# Side-chain swaps in a nanobody against a DUF4286 family protein

The target is a DUF4286 family protein from Chloroflexota, or possibly one domain of it. The site spans a helical stretch, a short loop and the strand that follows.

Target sequence: MAVFYGVMVEVDPKEETAWNEWHTRQHIPKVLALPGFVRATKYRLDTANGDWRQYLTTYELVSREALDAYLQGEAVTRLRADHYHHFGHCTRQSRMILTPTVVVDKPIG

Starting nanobody (VHH) sequence: EVQLVESGGGVVQPGGSLRLSCVASRIDVSLYEMAWYRQTPGNQRDWLATIDSRGTLIYADSVKGRFTVSRDNAKNTVYLQMNSLRPEDTALYYCRDNGSSYWGQGTLVTVSS

Predicted starting complex, target first:
Amino acid sequence: MAVFYGVMVEVDPKEETAWNEWHTRQHIPKVLALPGFVRATKYRLDTANGDWRQYLTTYELVSREALDAYLQGEAVTRLRADHYHHFGHCTRQSRMILTPTVVVDKPIG
Amino acid sequence: EVQLVESGGGVVQPGGSLRLSCVASRIDVSLYEMAWYRQTPGNQRDWLATIDSRGTLIYADSVKGRFTVSRDNAKNTVYLQMNSLRPEDTALYYCRDNGSSYWGQGTLVTVSS
């Protein structure tokens, strides 16, 4: 059963372009290269509040077991250190695990 | 709001040791990723070490083996033990909750003979 791992990043506007370039072109591909990762989708949250820009990246995993293996392994530590090194001074992060419970499609008709 | 107060800085000779303290208020350090950074004039803050809520320790390559981050939950305090100090470790040191944008005043470490 698929599960999603969400990472919210708030970034200083002064660093937003550089962070997005690095994050999209270097960081996300490194994460997706790991076992069990399927796809990443990055959203910009268009909010009127706060000084920093907000982005949510969702990673689709093939299973909860695959996500747990990532979170308990050494790769997550290395990838987080990479993010702290390059952009820790101008970002802040929060994380979530999302399990789809229902999908409701618009009726065909 | 959230306050993080760094202390323990001072002047030491090369090869010396210092332990920095970061006392938090309005947050519980055991529930957050806590980190240490340092800054020299004219430069951005450099990440040094992180301790997450599960106790996992992550270090920058420049300090691995010399610095140790730890936490005392009863005192709501995060520590940075700095050993084998070098002149290039001279900087203003900050503690930070990685889930917020708050930066305190820092504590100055000077390594010189």

Residues are numbered sequentially along each chain, not by an antibody scheme. On the target, Thr77, Arg80, Ala81 and Tyr84 are helical, Gly88 and His89 lie in the loop, and Thr91 to Arg95 lie along the strand. Every swap is in the binder, and each variant is built from and compared with the incumbent, the best design so far. All structures and binding effects here are computed estimates that only experiments could confirm.

## p.Thr50Asn and p.Ser101Glu

Should the variant with p.Thr50Asn and p.Ser101Glu be considered a downgrade from the incumbent?

Yes, a large predicted downgrade, with no reliable docking arrangement. In the starting binder, Thr50 of CDR2 rests against target Tyr84, while Ser101 of CDR3 touches target Trp52 and hydrogen-bonds to Arg92. Asparagine may be too polar for the ring, or glutamate too long for the serine's place, but the effects cannot be separated.

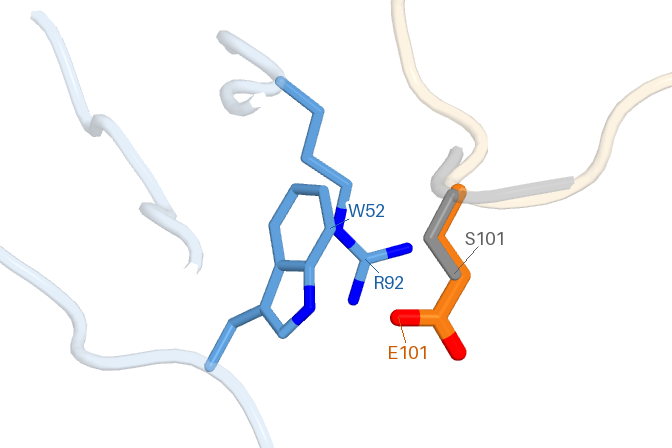
Close-up of p.Ser101Glu by target Trp52 and Arg92, with the old side chain gray, the new one orange and target residues blue. Here and below, any dashes link polar atoms that lie close in one sampled model; a bond that most other predictions lack is treated as absent in the text.

## p.Gly99Ser

Would you expect p.Gly99Ser to help this binder engage the target?

Yes, it should help, and this variant becomes the incumbent. CDR3 position 99 only grazes target Arg92 and Gln93 with either residue, and the binder's framework Tyr37 loses its contact with target His89. The contacts do not explain the gain, though serine might restrain a flexible loop.

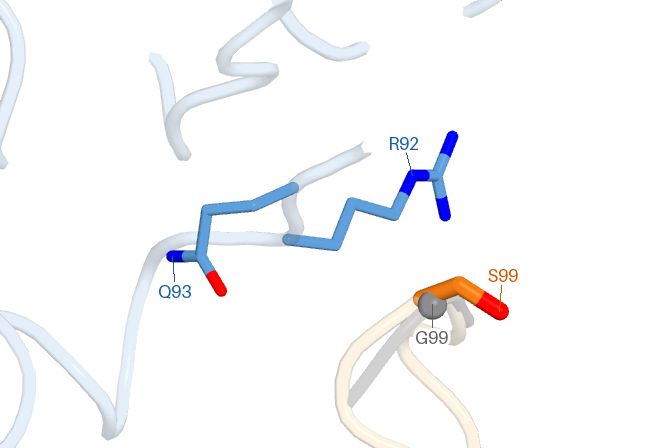
Close-up of p.Gly99Ser by target Arg92 and Gln93.

## p.Thr50Ile and p.Ile58Trp

Does combining p.Thr50Ile with p.Ile58Trp favour binding or disfavour it?

The prediction disfavours it. Both CDR2 side chains reach more of the target helix: Ile50 adds Thr77 to Tyr84, and Trp58 adds Arg78 to Thr77 and Ala81. Binder Arg54 gains hydrogen bonds to the backbone of target Gln72 and Gly73. However, binder Tyr37 loses its bond to the Gly88 backbone and Ser101 leaves target Trp52, suggesting that the extra bulk shifts the nanobody.

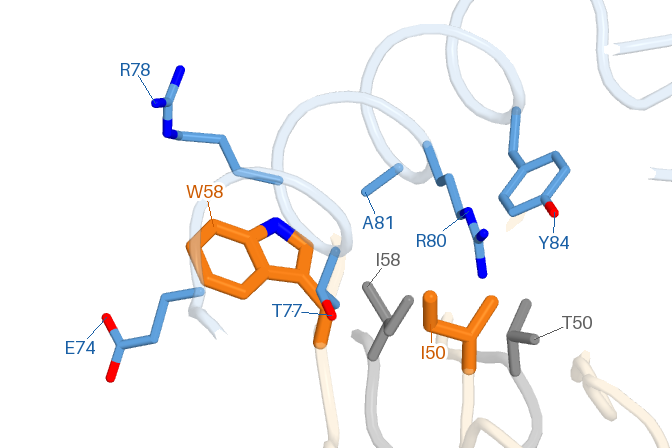
Close-up of p.Thr50Ile and p.Ile58Trp by target Thr77, Arg78, Ala81 and Tyr84.

## p.Ile58Phe, p.Arg96Ala and p.Ser100Gly

How do p.Ile58Phe, p.Arg96Ala and p.Ser100Gly rate together: helpful, harmful or neutral?

Very harmful, by prediction, and the complex cannot be modelled with confidence. The incumbent's Ile58 lies against target Thr77 and Ala81, and its Ser100 skims Arg92. Its CDR3 Arg96 hydrogen-bonds to the backbone of target Gly88 and Thr91, which alanine's side chain cannot do. That loss is a plausible cause, as is crowding by phenylalanine.

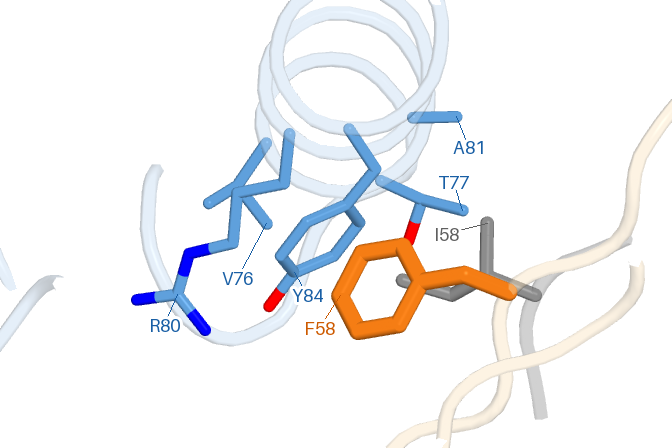
Close-up of p.Ile58Phe by target Thr77, Arg80, Ala81 and Tyr84.

## p.Glu33Ile, p.Asp52Ser and p.Arg96Ile

Is binding lost with p.Glu33Ile, p.Asp52Ser and p.Arg96Ile?

Yes, predicted binding declines steeply, and no dependable pose emerges. Binder Glu33, in CDR1, normally hydrogen-bonds to target Tyr84 and forms a salt bridge with Arg95, while binder Asp52 sits at the fringe of Arg80. The variant removes these acids from an arginine-rich site and also gives up Arg96's backbone bonds. Any of those losses could contribute.

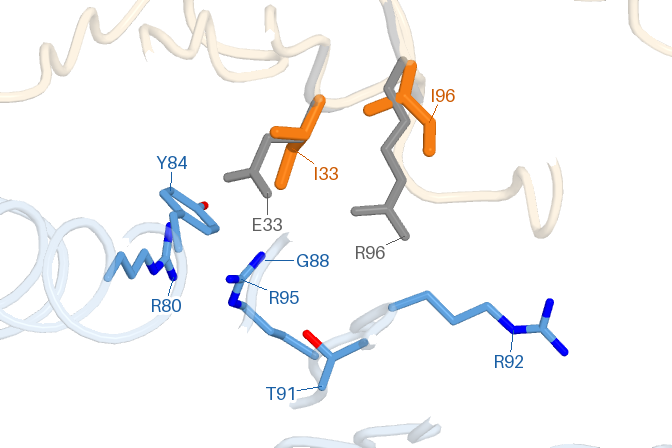
Close-up of p.Glu33Ile and p.Arg96Ile, laid onto the incumbent's pose, by target Tyr84, Gly88, Thr91 and Arg95.

## p.Ile58Val

Is the p.Ile58Val variant a step down from the incumbent?

Yes, a long step down in predicted binding. Binder Val58 meets target Thr77 and Ala81 just as isoleucine does, so the contacts leave the drop unexplained. With one carbon fewer, valine may fill the space less snugly in this version of CDR2.

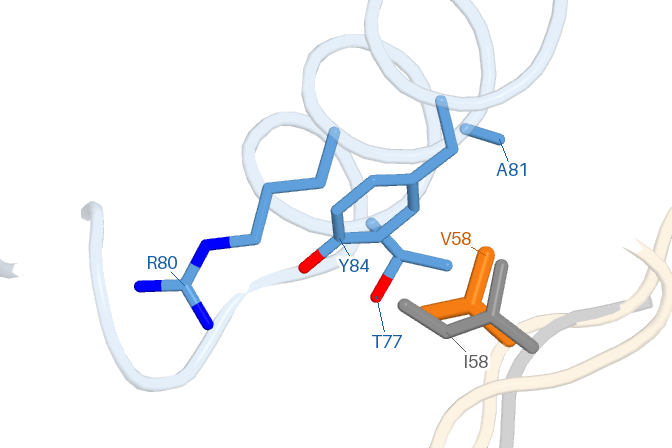
Close-up of p.Ile58Val by target Thr77, Arg80, Ala81 and Tyr84.

## p.Thr56Ile

Should p.Thr56Ile help the nanobody engage its target?

No, predicted engagement seems unaffected, and the incumbent stays. CDR2 position 56 merely brushes target Thr77 before and after. The added hydrophobic surface apparently finds little to cover in this pose.

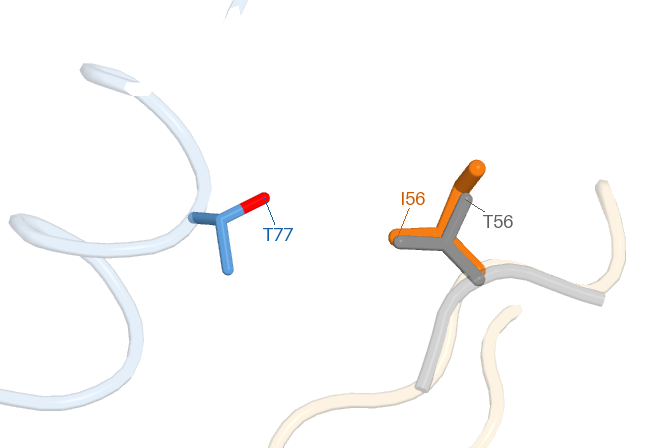
Close-up of p.Thr56Ile by target Thr77.

## p.Ser99Gly and p.Ser100Asp

Do p.Ser99Gly and p.Ser100Asp favour binding or disfavour it?

They strongly disfavour it in the prediction, leaving the binder's placement uncertain. Both serines lie at the edge of target Arg92, with Ser99 also near Gln93. Restoring Gly99 makes this the starting design plus Asp100, which casts suspicion on the aspartate. A nearby arginine does not guarantee a useful salt bridge.

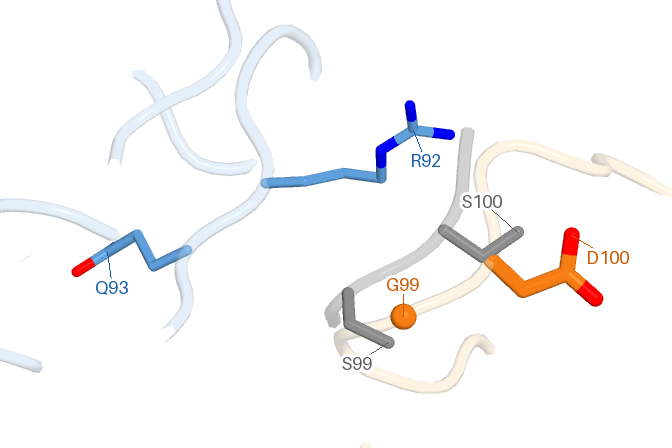
Close-up of p.Ser99Gly and p.Ser100Asp by target Arg92 and Gln93.

## p.Thr50Tyr and p.Ser101Leu

Does the pairing of p.Thr50Tyr and p.Ser101Leu help, hurt or make no difference?

It hurts predicted binding badly, and no trustworthy complex results. Tyrosine may not fit where the binder's compact Thr50 meets target Tyr84, and leucine lacks the hydroxyl that Ser101 can offer target Arg92. Either could be responsible.

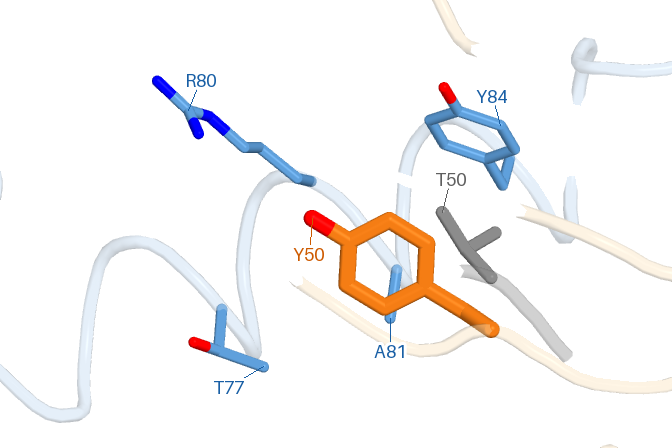
Close-up of p.Thr50Tyr by target Thr77, Arg80, Ala81 and Tyr84.

## p.Arg54Ile

Does binding suffer with p.Arg54Ile?

Yes, it declines in the model. The incumbent's Arg54, in CDR2, hydrogen-bonds to the backbone of target Leu71, whereas Ile54 makes no lasting contact. A long polar side chain probably suits this edge of the site better than a shorter, oily one.

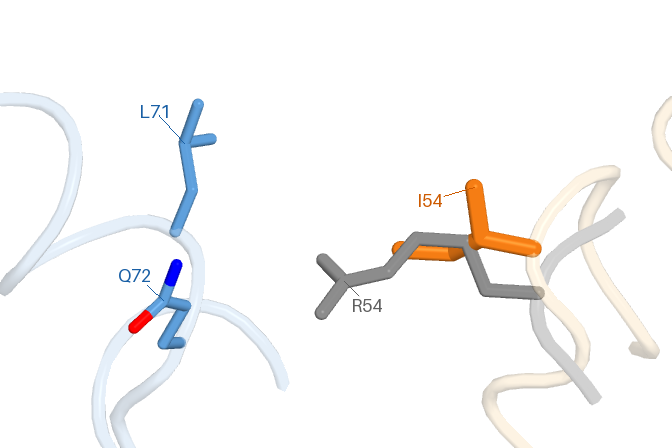
Close-up of p.Arg54Ile by target Leu71 and Gln72.

## p.Asn98Gln

Would the p.Asn98Gln variant count as a downgrade?

No, it is a predicted upgrade and becomes the incumbent. CDR3 Asn98 pairs backbone to backbone with target Gln93. Gln98 keeps that pairing, adds further hydrogen bonding from its backbone to Gln93, and settles against target Tyr84. The extra methylene seems to let one residue link the target's strand and helix.

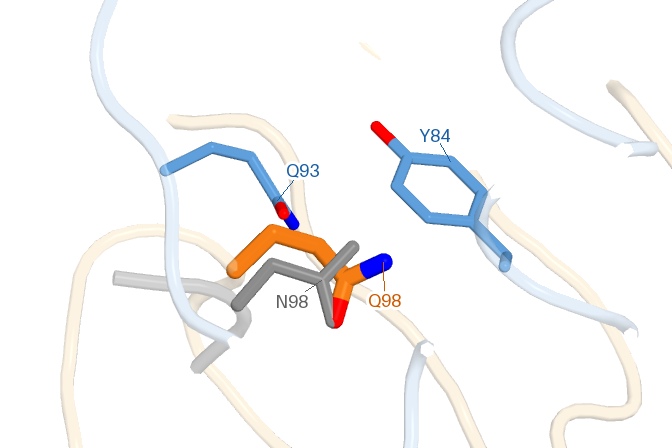
Close-up of p.Asn98Gln by target Tyr84 and Gln93.

## p.Tyr32Arg

Would you expect better engagement with p.Tyr32Arg?

No, computed engagement is about the same, so the swap is not kept. Neither residue at this CDR1 position stays in touch with the target. Elsewhere, binder Gln98 gains a hydrogen bond to target Gln93 while Ser101 loses its bond to Arg92, perhaps an even trade.

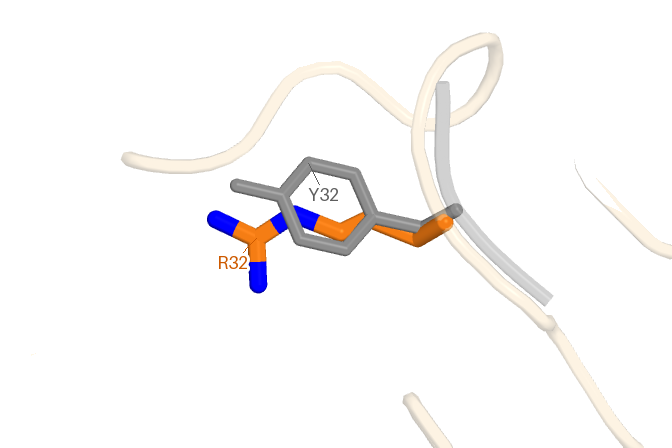
Close-up of p.Tyr32Arg, with no target residue near enough to be drawn.

## p.Thr56Ile, p.Leu57Lys and p.Ile58Val

Is binding favoured or disfavoured by p.Thr56Ile, p.Leu57Lys and p.Ile58Val together?

Favoured, according to the prediction, and all three swaps enter the incumbent. Ile56 now nestles against target Leu71 and Val76, Lys57 comes just within reach of Thr77, and Val58 adds Arg80 to Thr77 and Ala81. Binder Gln98 gains hydrogen bonds to the backbone of target Gly88 and Thr91.

There are apparent costs: binder Arg54 and Ser101 lose their bonds to target Leu71 and Arg92, and binder Arg96 approaches the like-charged Arg92. Earlier, Ile56 alone was neutral and Val58 alone very harmful in the predictions. CDR2 may therefore seat differently as a unit, with no single swap earning the credit.

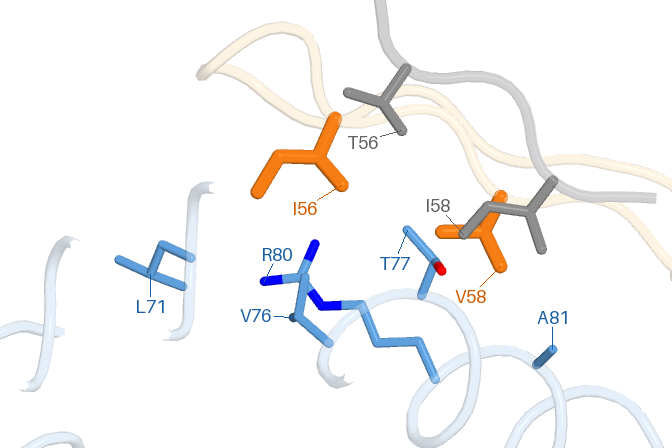
Close-up of p.Thr56Ile and p.Ile58Val by target Leu71, Val76, Thr77, Arg80 and Ala81.

## p.Ile56Val and p.Arg96Gln

How would you rate p.Ile56Val with p.Arg96Gln: helpful, harmful or neutral?

Very harmful to predicted binding. Binder Val56 meets target Thr77 instead of Leu71 and Val76, and Val58 loses Arg80. Gln96 hardly reaches target Gly88, and the bonds from both positions 96 and 98 to the Gly88 and Thr91 backbone disappear. Removing the like-charge pairing with Arg92 and regaining Arg54's bond to Leu71 apparently cannot compensate.

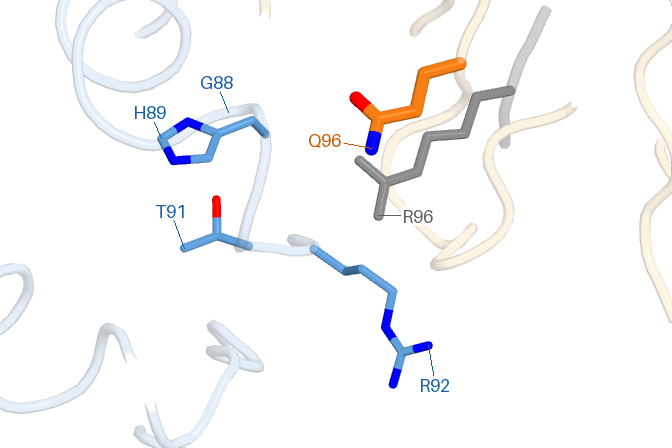
Close-up of p.Arg96Gln by target Gly88, His89, Thr91 and Arg92.

## p.Val58Ser

Is binding lost with p.Val58Ser?

Yes, predicted binding falls sharply. Binder Val58 sits against target Thr77, Arg80 and Ala81, but serine only grazes Thr77 and Ala81. Binder Asp52 also loses a salt bridge with Arg80, and Gln98 its bond to Gly88, although Arg54 regains Leu71. A small polar residue probably leaves this patch of helix underfilled.

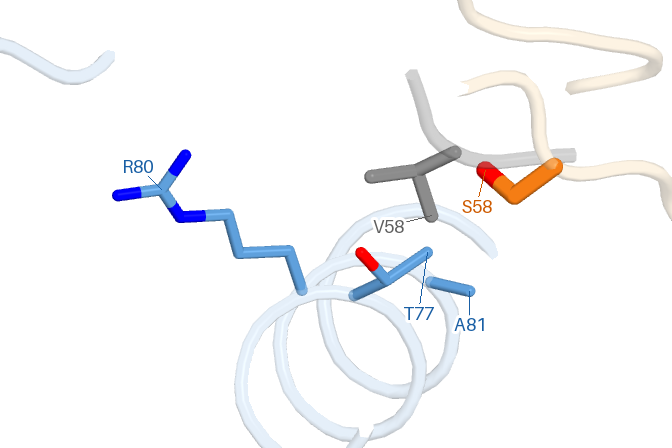
Close-up of p.Val58Ser by target Thr77, Arg80 and Ala81.

## p.Glu33Asp and p.Ser100Leu

Should p.Glu33Asp with p.Ser100Leu be considered a downgrade?

Yes, a predicted downgrade. Binder Asp33 keeps the hydrogen bond to target Tyr84 and the salt bridge with Arg95, but lacks glutamate's close fit against Tyr84. Leu100, like serine, only skims target Arg92, while binder Ser99 gains a bond to the Gln93 backbone. The shorter acid may be the cost, though leucine cannot be cleared.

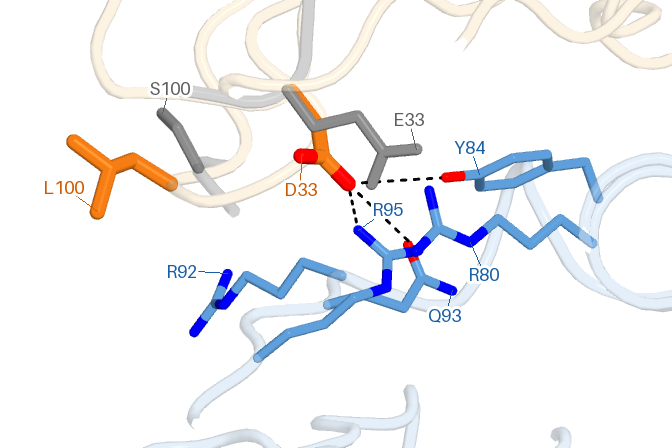
Close-up of p.Glu33Asp and p.Ser100Leu by target Tyr84, Arg92, Gln93 and Arg95.

## p.Tyr32Arg and p.Ser99Gly

Would you expect p.Tyr32Arg and p.Ser99Gly to help engagement?

Yes, they should help, and both join the incumbent. Binder position 32 still has no stable target partner, and position 99 still just brushes target Arg92 and Gln93, so contacts offer no explanation. Since Arg32 alone was neutral and serine previously beat glycine, these preferences appear to depend on the surrounding sequence.

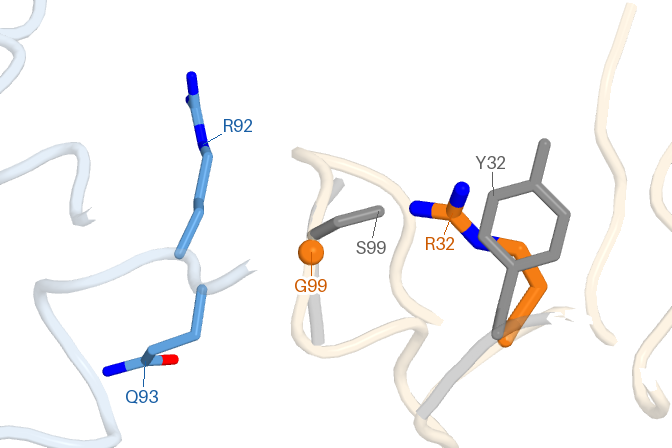
Close-up of p.Tyr32Arg and p.Ser99Gly, with target Arg92 and Gln93.

## p.Glu33Gln

Does p.Glu33Gln favour binding or disfavour it?

It heavily disfavours predicted binding, and the model finds no convincing pose. Binder Glu33 leans on target Tyr84, hydrogen-bonds to it and pairs with Arg95. Glutamine has nearly the same shape and can still hydrogen-bond, but is uncharged. This lone swap therefore points to the negative charge as the key feature.

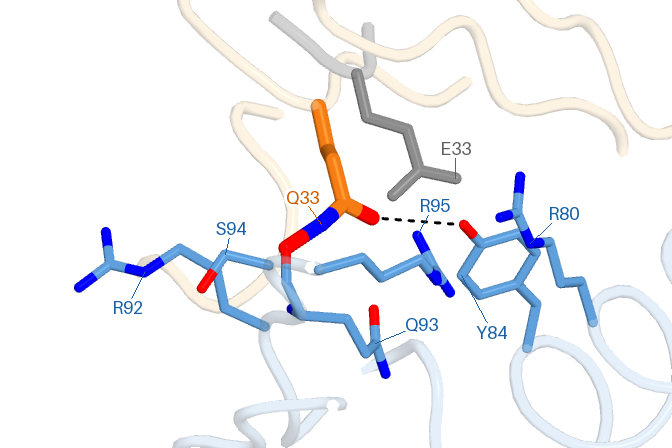
Close-up of p.Glu33Gln by target Arg80, Tyr84 and Arg95.

## p.Tyr59Phe and p.Gly99Thr

Do p.Tyr59Phe and p.Gly99Thr help, hurt or leave things level?

They hurt predicted binding. CDR2 position 59 stays marginal to target Ala81, as does position 99 to Arg92 and Gln93, and binder Ile56 even picks up target Leu71. The contacts do not account for the decline. Branched threonine might strain CDR3, or the tyrosine hydroxyl might matter within the nanobody.

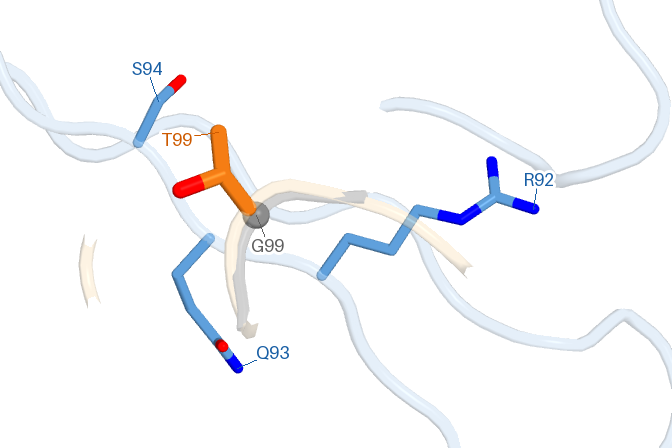
Close-up of p.Gly99Thr by target Arg92, Gln93 and Ser94.

## The resulting design

The best design is the incumbent formed by p.Tyr32Arg and p.Ser99Gly. It carries p.Tyr32Arg, p.Thr56Ile, p.Leu57Lys, p.Ile58Val and p.Asn98Gln, with position 99 back at glycine. Its predicted binding is far better than the starting design's, and its interface is modelled with confidence.

Final sequence: EVQLVESGGGVVQPGGSLRLSCVASRIDVSLREMAWYRQTPGNQRDWLATIDSRGIKVYADSVKGRFTVSRDNAKNTVYLQMNSLRPEDTALYYCRDQGSSYWGQGTLVTVSS

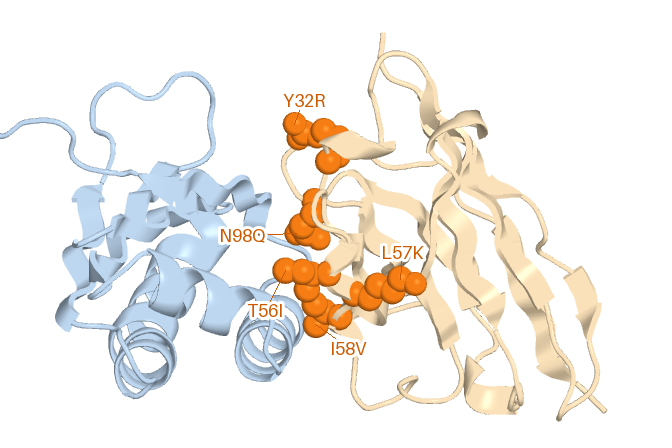
The whole final complex, with the target pale blue, the binder pale orange and side chains that differ from the start as orange spheres.

## What this target wants from a binder

The predictions favour an acid at binder position 33, preferably glutamate, to pair with target Arg95 and engage Tyr84. Binder Asp52 supplies a salt bridge to Arg80. In CDR3, they favour glutamine at 98, linking target Tyr84 to the loop and strand, and keeping Arg96 for its bonds to the Gly88 and Thr91 backbone, although Arg96 is only ever replaced alongside other swaps.

Along the target helix, the predictions favour moderate aliphatic side chains chosen together: Ile56 against Val76, and Val58 against Thr77, Arg80 and Ala81, with Lys57 between them. Binder Thr50 and framework Trp47 cover target Tyr84, while framework Tyr37 and Gln44, never varied, hold the Gly88 and His89 loop.

The predictions argue most directly against neutralising Glu33, putting serine at 58, shortening Ile58 without changing its neighbours, or putting isoleucine at 54. With less certainty, they discourage aromatic bulk at 58 and replacing Thr50, Ser100 or Ser101. Positions 32 and 99 make little or no contact and are best judged afresh whenever the rest of the binder changes.